Designing a minibinder against a DUF3658 protein

The surface this binder covers is a helical stretch of small and hydrophobic side chains, bordered by acidic residues and arginine-bearing loops. It belongs to a DUF3658 domain-containing protein from Gammaproteobacteria, and a 76-residue minibinder meets it with its first and third helices. Every structure and outcome here is computed, not measured.

Target sequence: MDEAPIPNPPLSARERSLLAKLSSAELEAIDSAVLSCTHSRWRKAAMVVSLSMETLSQQYPEFSDVFYAERVRALVGSGKLESQGNLAYMRFSEVRQTHEA

Starting binder: QSPLEKITRPARYILRFLLSLFEKTTSVETFRTIREIAKPLLKFLKSVPGLPKYLKIFAQALIDETDDALEEAEKQ

This is the structural model for those sequences.
């Protein structure tokens, strides 16, 4: 029997506090940047997370990979992205844009 | 400039280059050859103590995506 993958850890208390301080405009800009790291083809959630961090780490150095994984989950929940696999496991789940561009 | 930037900038360039190369490669044989060369490098980058975590995540994601792509292509 194969070993189960390790799930993403929860957001830290500090990250939850920082998230609560974001304006809705700031959060929309972050989510827009995360969307710009997705593709119409399936892409690993972890790849999207890493590209998002590359794009945003200068502006938001305090946010971790877990934060961006949660933004990916939110974008799936709002219908902006499709997913396959369990998003609690960013290495073993994929996302893509929900409509043709 | 910081010593971290001297490691980070080349690693970022390498990872972006490999991502682009894999995306452009349509031949399964060529893709496999590139992955065999790239995979030890990607594993090495994951082990570099001073490299930012997001680049280690990038390296692992490339390994995972290219493994999945070859597995898919070899199923007929």
């Amino acid at each position: 029997m194969d070993e189960a993958p390790i799930p993403n850890p929860p957001l830290s208390a500090r990250e939850r506090s920082l998230l609560a301080k974001l304006s809705s405009a700031e959060l929309e800009a972050i989510d827009s940047a995360v969307l710009s790291c997705t593709h119409s083809r399936w892409r690993k959630a972890a790849m999207v997370v890493s590209l998002s961090m590359e794009t945003l780490s200068q502006q938001y150095p305090e946010f971790s990979d877990v934060f961006y994984a949660e933004r990916v989950r939110a974008l799936v929940g709002s219908g902006k992205l499709e997913s396959q696999g369990n998003l609690a496991y960013m290495r073993f789940s994929e996302v893509r844009q929900t409509h043709e561009a | 400039q910081s010593p971290l930037e001297k490691i980070t900038r080349p690693a970022r360039y390498i990872l972006r280059f490999l991502l682009s190369l894999f995306e452009k490669t349509t031949s399964v044989e060529t893709f496999r050859t590139i992955r065999e060369i790239a995979k030890p490098l990607l594993k090495f980058l994951k082990s570099v103590p001073g490299l930012p975590k997001y680049l280690k995540i990038f390296a692992q994601a490339l390994i995972d995506e290219t493994d999945d792509a070859l597995e898919e292509a070899e199923k007929q």

Mutations are always in the binder. Each design is built on and compared with the reference, the best design so far, which is initially the starting binder.

What does R16K+L19I+A61N do? The binder's Arg16 forms a salt bridge with target Glu54, its Leu19 grazes target Met47, and its Ala61 rests against target Ala46 and Met47. The design comes out far behind in the prediction, with no reliable bound arrangement. Asparagine may crowd the space alanine fills, though any of the mutations could contribute.

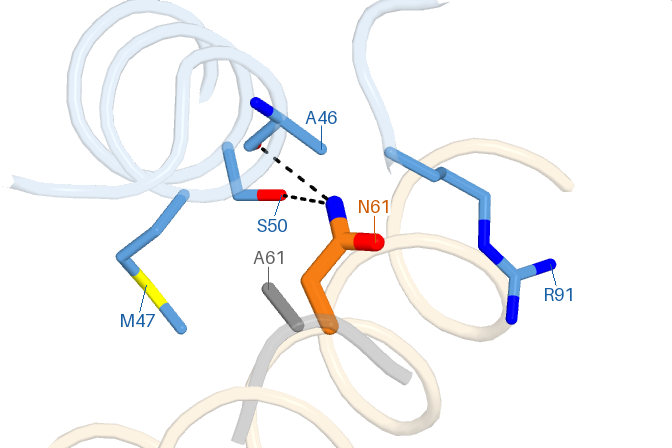
A61N near target Ala46, Met47, Ser50 and Arg91, with the old side chain gray, the new one orange and target residues blue. Here and below, any dashes link polar atoms that lie close in one sampled model; the text counts only contacts that most of the models share.

How does L19H+E23Q+F58M fare? Besides Leu19, it replaces Glu23, which pairs with target Arg43, and Phe58, which lies against target Met47, Ser50 and Leu51. It is predicted to improve binding and becomes the reference. His19 now sits firmly on Met47, Gln23 only brushes target Arg41 and Arg43, and Met58 keeps Met47 and Ser50. A better fit around Met47 may outweigh the lost salt bridge, but no single mutation can take the credit.

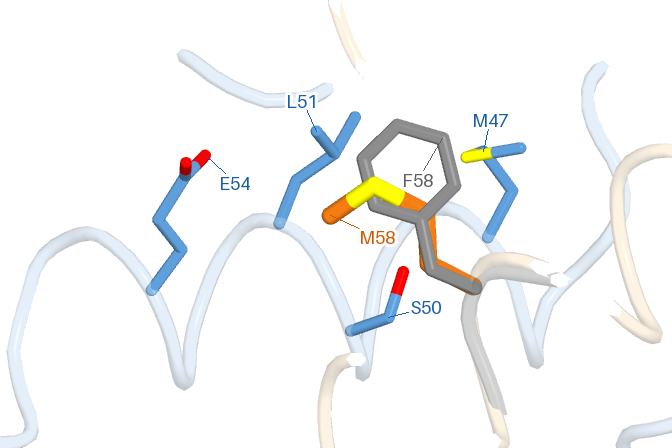
F58M beside target Met47, Ser50, Leu51 and Glu54.

What happens with R12S+R16H+H19L? Both binder arginines form salt bridges with target Glu54, Arg16 also touches target Leu51, and His19 covers target Met47. The prediction hardly moves, and the reference stays. Ser12 and His16 each hydrogen-bond to Glu54, Leu19 holds Met47, and the binder's Met58 reaches Leu51. Hydrogen bonds seem able to stand in for salt bridges here.

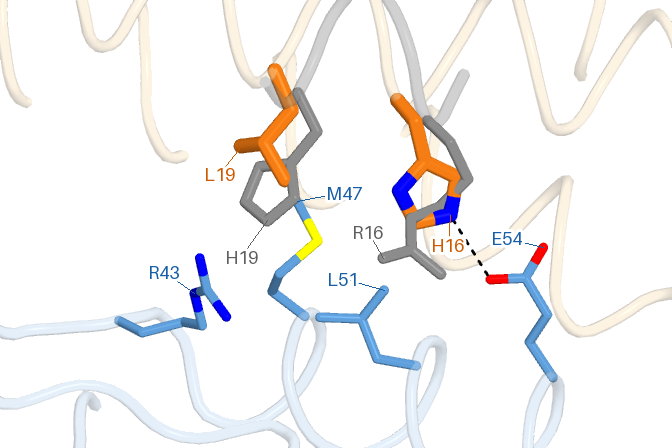
R16H and H19L with target Arg43, Met47, Leu51 and Glu54.

And H19L alone, which replaces the ring lying on target Met47? It scores level with the reference and is not kept. Leucine also contacts Met47, while target Leu51 trades the binder's Arg16 for its Met58. This suggests that histidine was not essential to the earlier gain.

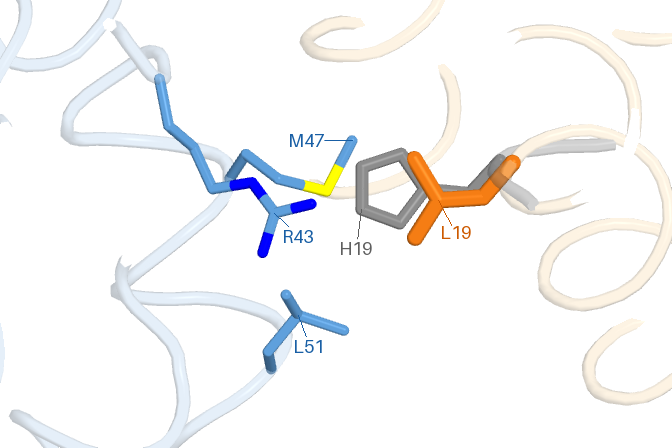
H19L near target Arg43, Met47 and Leu51.

How does L62E behave, given that the binder's Leu62 also leans on target Met47? The calculation disfavors it. Glu62 still reaches Met47, but the binder's His19 leaves that residue to hydrogen-bond with target Arg43, and its Arg16 loses target Leu51. A carboxylate is probably a poor neighbor for the nonpolar methionine.

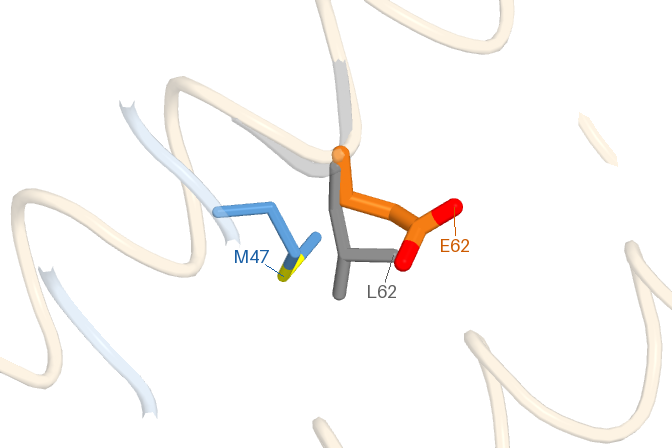
L62E next to target Met47.

What about H19F+D64P+E65I? In the binder, His19 touches target Met47, Asp64 pairs with target Arg91, and Glu65 lies along target Lys44 and Met47, hydrogen-bonding to the Lys44 backbone. This design is predicted to bind worse. Phe19 contacts target Arg43 and Met47, Pro64 meets target Arg91 and Phe92, and Ile65 stays on Lys44. Those contacts may not repay the lost salt bridge and Glu65 hydrogen bond, and proline could also strain the helix.

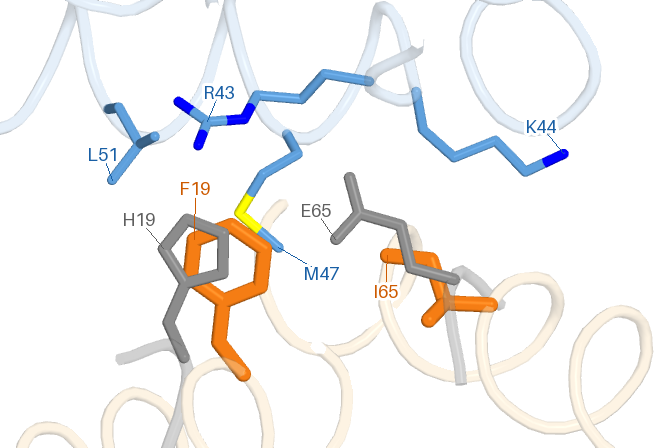
E65I and H19F with target Arg43, Lys44, Met47 and Leu51.

Where does I57A+M58L+Q60G lead? The binder's Ile57 spans target Ala46, Ser50 and Asp65, its Met58 covers target Met47 and Ser50, and its Gln60 lies along target Arg91. The design scores far below the reference and yields no trustworthy complex. Trimming side chains from this central stretch likely removes much of the packing, and glycine may loosen the helix, but the effects cannot be separated.

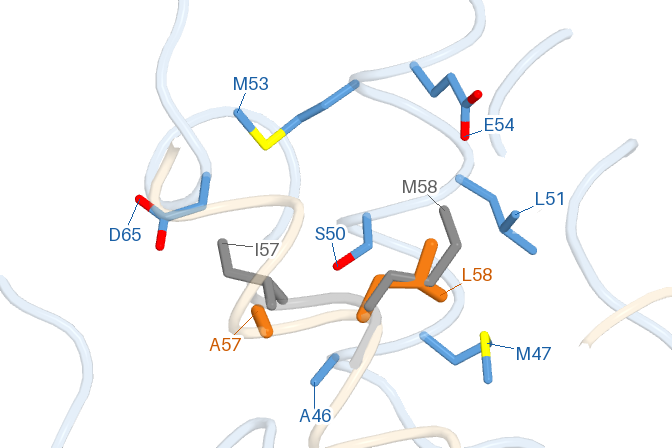
M58L and I57A facing target Ala46, Met47, Ser50, Leu51, Met53, Glu54 and Asp65.

What does A61E do by itself, where the binder's alanine meets target Ala46 and Met47? It is predicted to impair binding severely, and again no dependable placement emerges. This time one mutation is responsible. The helices probably approach too closely here to admit a longer, charged side chain, and crowding could explain the A61N design too.

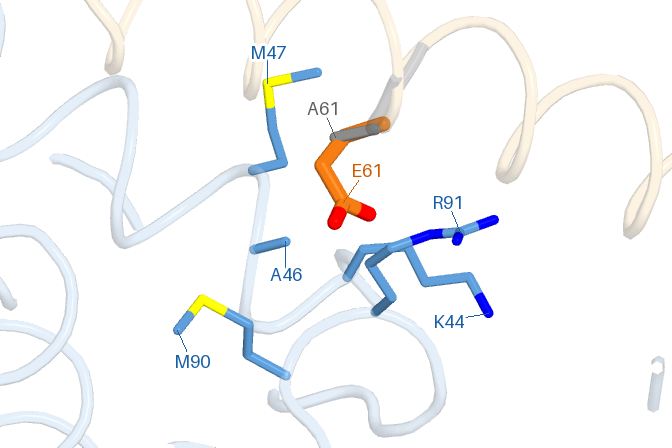
A61E, laid onto the earlier design's pose, near target Lys44, Ala46, Met47, Met90 and Arg91.

How does Y54L compare, when the binder's Tyr54 lies across target Met53 and Glu54? It comes out behind in the prediction. Leucine touches the same residues, so the contacts alone do not explain the drop. With the surrounding residues unchanged, the broad ring may simply cover this spot better.

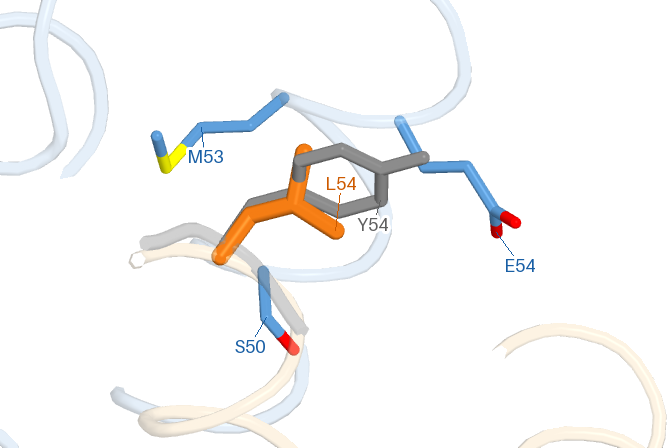
Y54L beside target Ser50, Met53 and Glu54.

And Q60L, at the glutamine that runs along target Arg91? Binding is predicted to get worse. Leu60 keeps that contact, and the binder's Lys53 settles closer against target Asp65, so no lost contact accounts for it. A polar amide may be the better companion for arginine's charged tip.

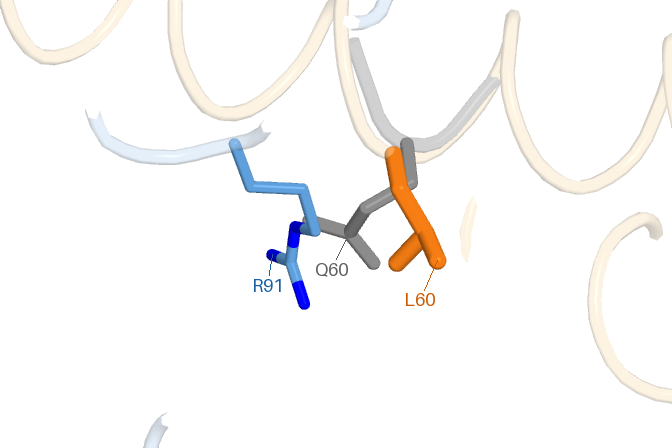
Q60L next to target Arg91.

What comes of R16H+I37A+E74A? The binder's Arg16 touches target Leu51 and pairs with target Glu54, while its Ile37 and Glu74 have no lasting contact with the target. The calculation favors this design, which becomes the reference. His16 lies against Glu54 and hydrogen-bonds to it. The binder's Tyr54 gains a backbone hydrogen bond with target Ser50, which its Met58 no longer touches. Since R16H also appeared in a design that made no difference, the alanines may contribute, perhaps through the binder's fold.

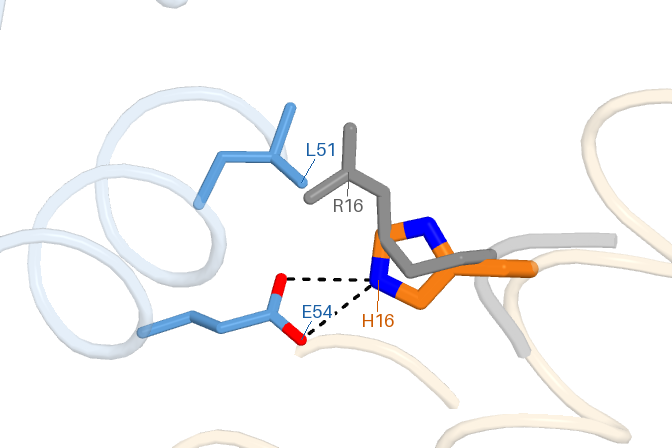
R16H with target Leu51 and Glu54.

What does H19L+E29K+D67E do on this background? Of the binder residues replaced, only His19 holds on to the target, at Met47. The design scores below the reference. Leu19 keeps Met47 and the other new residues stay clear. Elsewhere, binder Gln23 gains a hydrogen bond to target Arg43, but binder Tyr54 and Glu65 lose theirs to target Ser50 and Lys44. H19L was neutral earlier, so indirect effects of the other mutations are plausible.

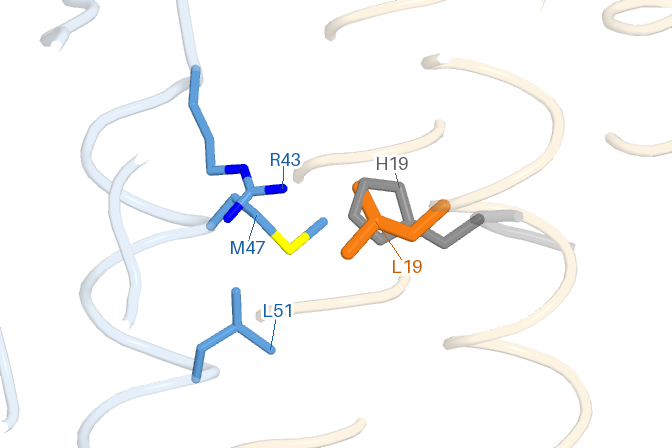
H19L close to target Arg43, Met47 and Leu51.

How does H16N+M58S+A61R turn out? The binder's His16 hydrogen-bonds to target Glu54, its Met58 touches target Met47, and its Ala61 meets target Ala46 and Met47. It is predicted to bind far worse, with no credible docked structure. Arginine fits the pattern of larger residues faring badly at binder position 61, although serine also strips nonpolar surface from position 58.

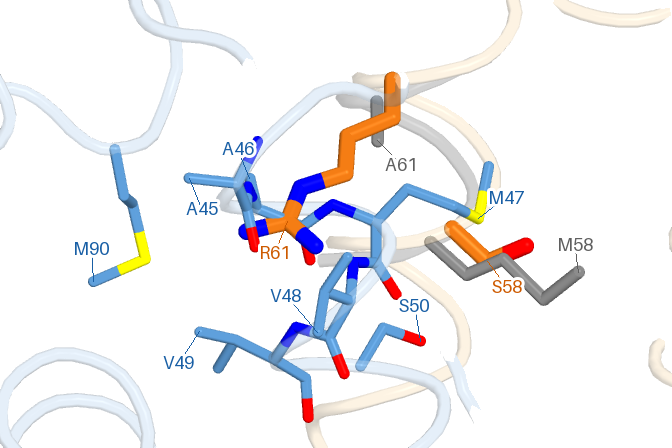
A61R and M58S, laid onto the earlier design's pose, near target Ala45 through Ser50 and Met90.

What is the effect of K53S, at the lysine that pairs with target Asp65? Predicted binding is about the same, and the reference stands. Ser53 merely skims target Met53, and the binder's Tyr54 loses its backbone hydrogen bond with target Ser50. The salt bridge appears dispensable, perhaps because water competes for it.

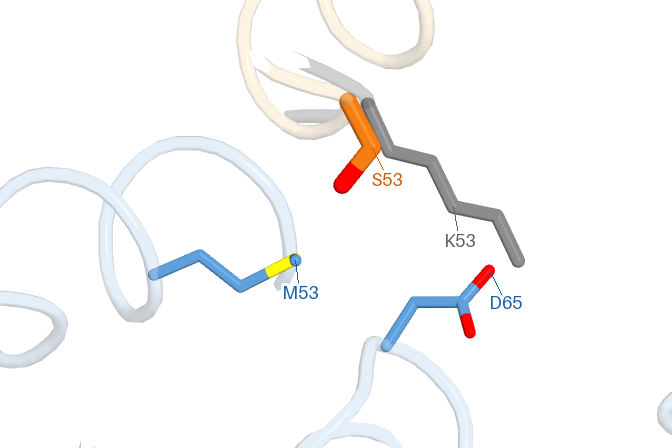
K53S near target Met53 and Asp65.

What follows from Y54G+I57L+D68Y? The binder's Tyr54 contacts target Ser50, Met53 and Glu54, and its Ile57 contacts target Ala46, Ser50 and Asp65. Its Asp68 pairs with target Lys44 but sits near the like-charged target Glu94. The calculation calls it roughly a tie, so the reference is retained. Gly54 makes little contact, and Leu57 shifts to target Val49, Ser50 and Met90. Tyr68 lies against target Trp42, Lys44 and Glu94 and hydrogen-bonds to target Gln84. These gains, with relief from the repulsion, may offset the missing ring at position 54.

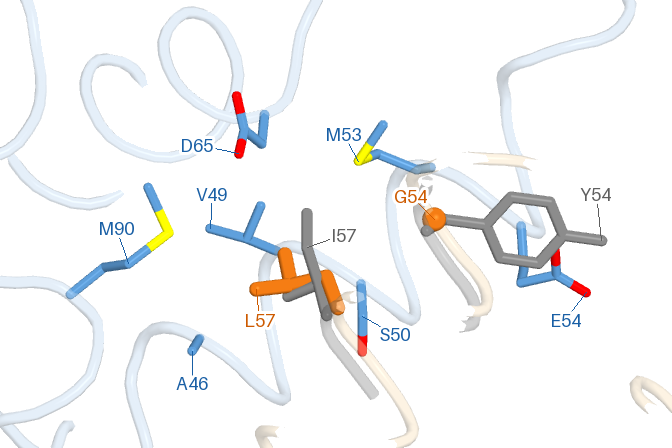
I57L and Y54G with target Ala46, Val49, Ser50, Met53, Glu54, Asp65 and Met90.

What about L70I, at a binder leucine with no persistent target contact? It comes out ahead in the prediction and becomes the reference. Ile70 also stays off the target. The binder's Tyr54 now rests on target Ser50 in place of its hydrogen bond, its Ile57 reaches target Met53, and its Leu62 leaves target Met47. The third helix may seat a little differently, but the contacts offer no clear cause.

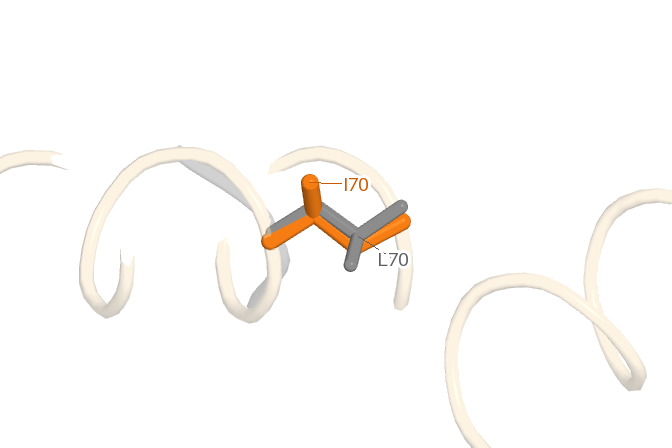
L70I, with no target residue close enough to be drawn.

How does K53M+D64Q+D68N do? The binder's Lys53, Asp64 and Asp68 form salt bridges with target Asp65, Arg91 and Lys44, respectively. The calculation strongly disfavors it. The new Met53 and Asn68 lose steady contact, Gln64 only grazes Lys44 and Arg91, and the binder's Gln60 lets go of Arg91. Positions 53 and 68 each tolerated a substitution earlier, so the likelier cause is losing Asp64, or losing these bridges together.

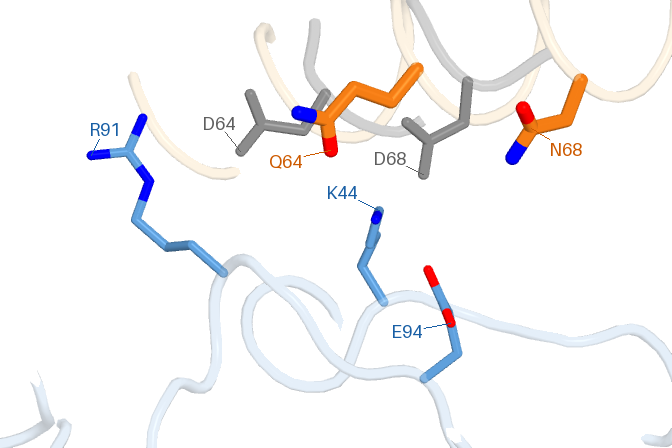
D64Q and D68N facing target Lys44, Arg91 and Glu94.

The best design overall is the L70I reference, which carries R16H+L19H+E23Q+I37A+F58M+L70I+E74A. It is predicted to bind far better than the starting binder, with a confidently modelled interface.

Its sequence: QSPLEKITRPARYILHFLHSLFQKTTSVETFRTIREAAKPLLKFLKSVPGLPKYLKIMAQALIDETDDAIEEAAKQ

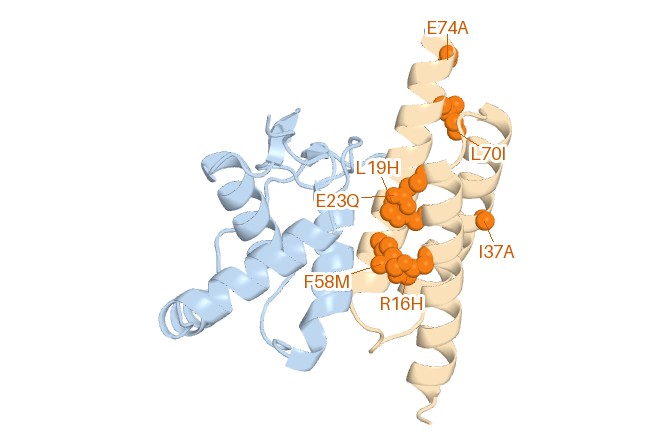
The whole final complex, with the target pale blue, the binder pale orange and side chains that differ from the start as orange spheres.

The predictions favor a close, largely nonpolar fit over target Ala46, Met47 and Ser50. On the binder, that means alanine at 61, substantial hydrophobic side chains such as Ile57 and Met58, and histidine or leucine at 19. Nearby, they prefer tyrosine to leucine at binder position 54, and arginine or a hydrogen-bond donor at 12 and 16, facing target Glu54.

Along the target's basic loops, they favor the binder's polar Gln60 and acidic Asp64 at Arg91, and its Glu65 at Lys44. Binder position 68 can apparently offer either a salt bridge or aromatic packing, while the charge at 53 seems optional. The calculations argue against enlarging Ala61, putting an acid at 62, shrinking Ile57 and Gln60 together, placing proline at 64, or stripping several salt bridges at once. Even binder positions away from the target deserve testing, as the predicted gain at 70 shows.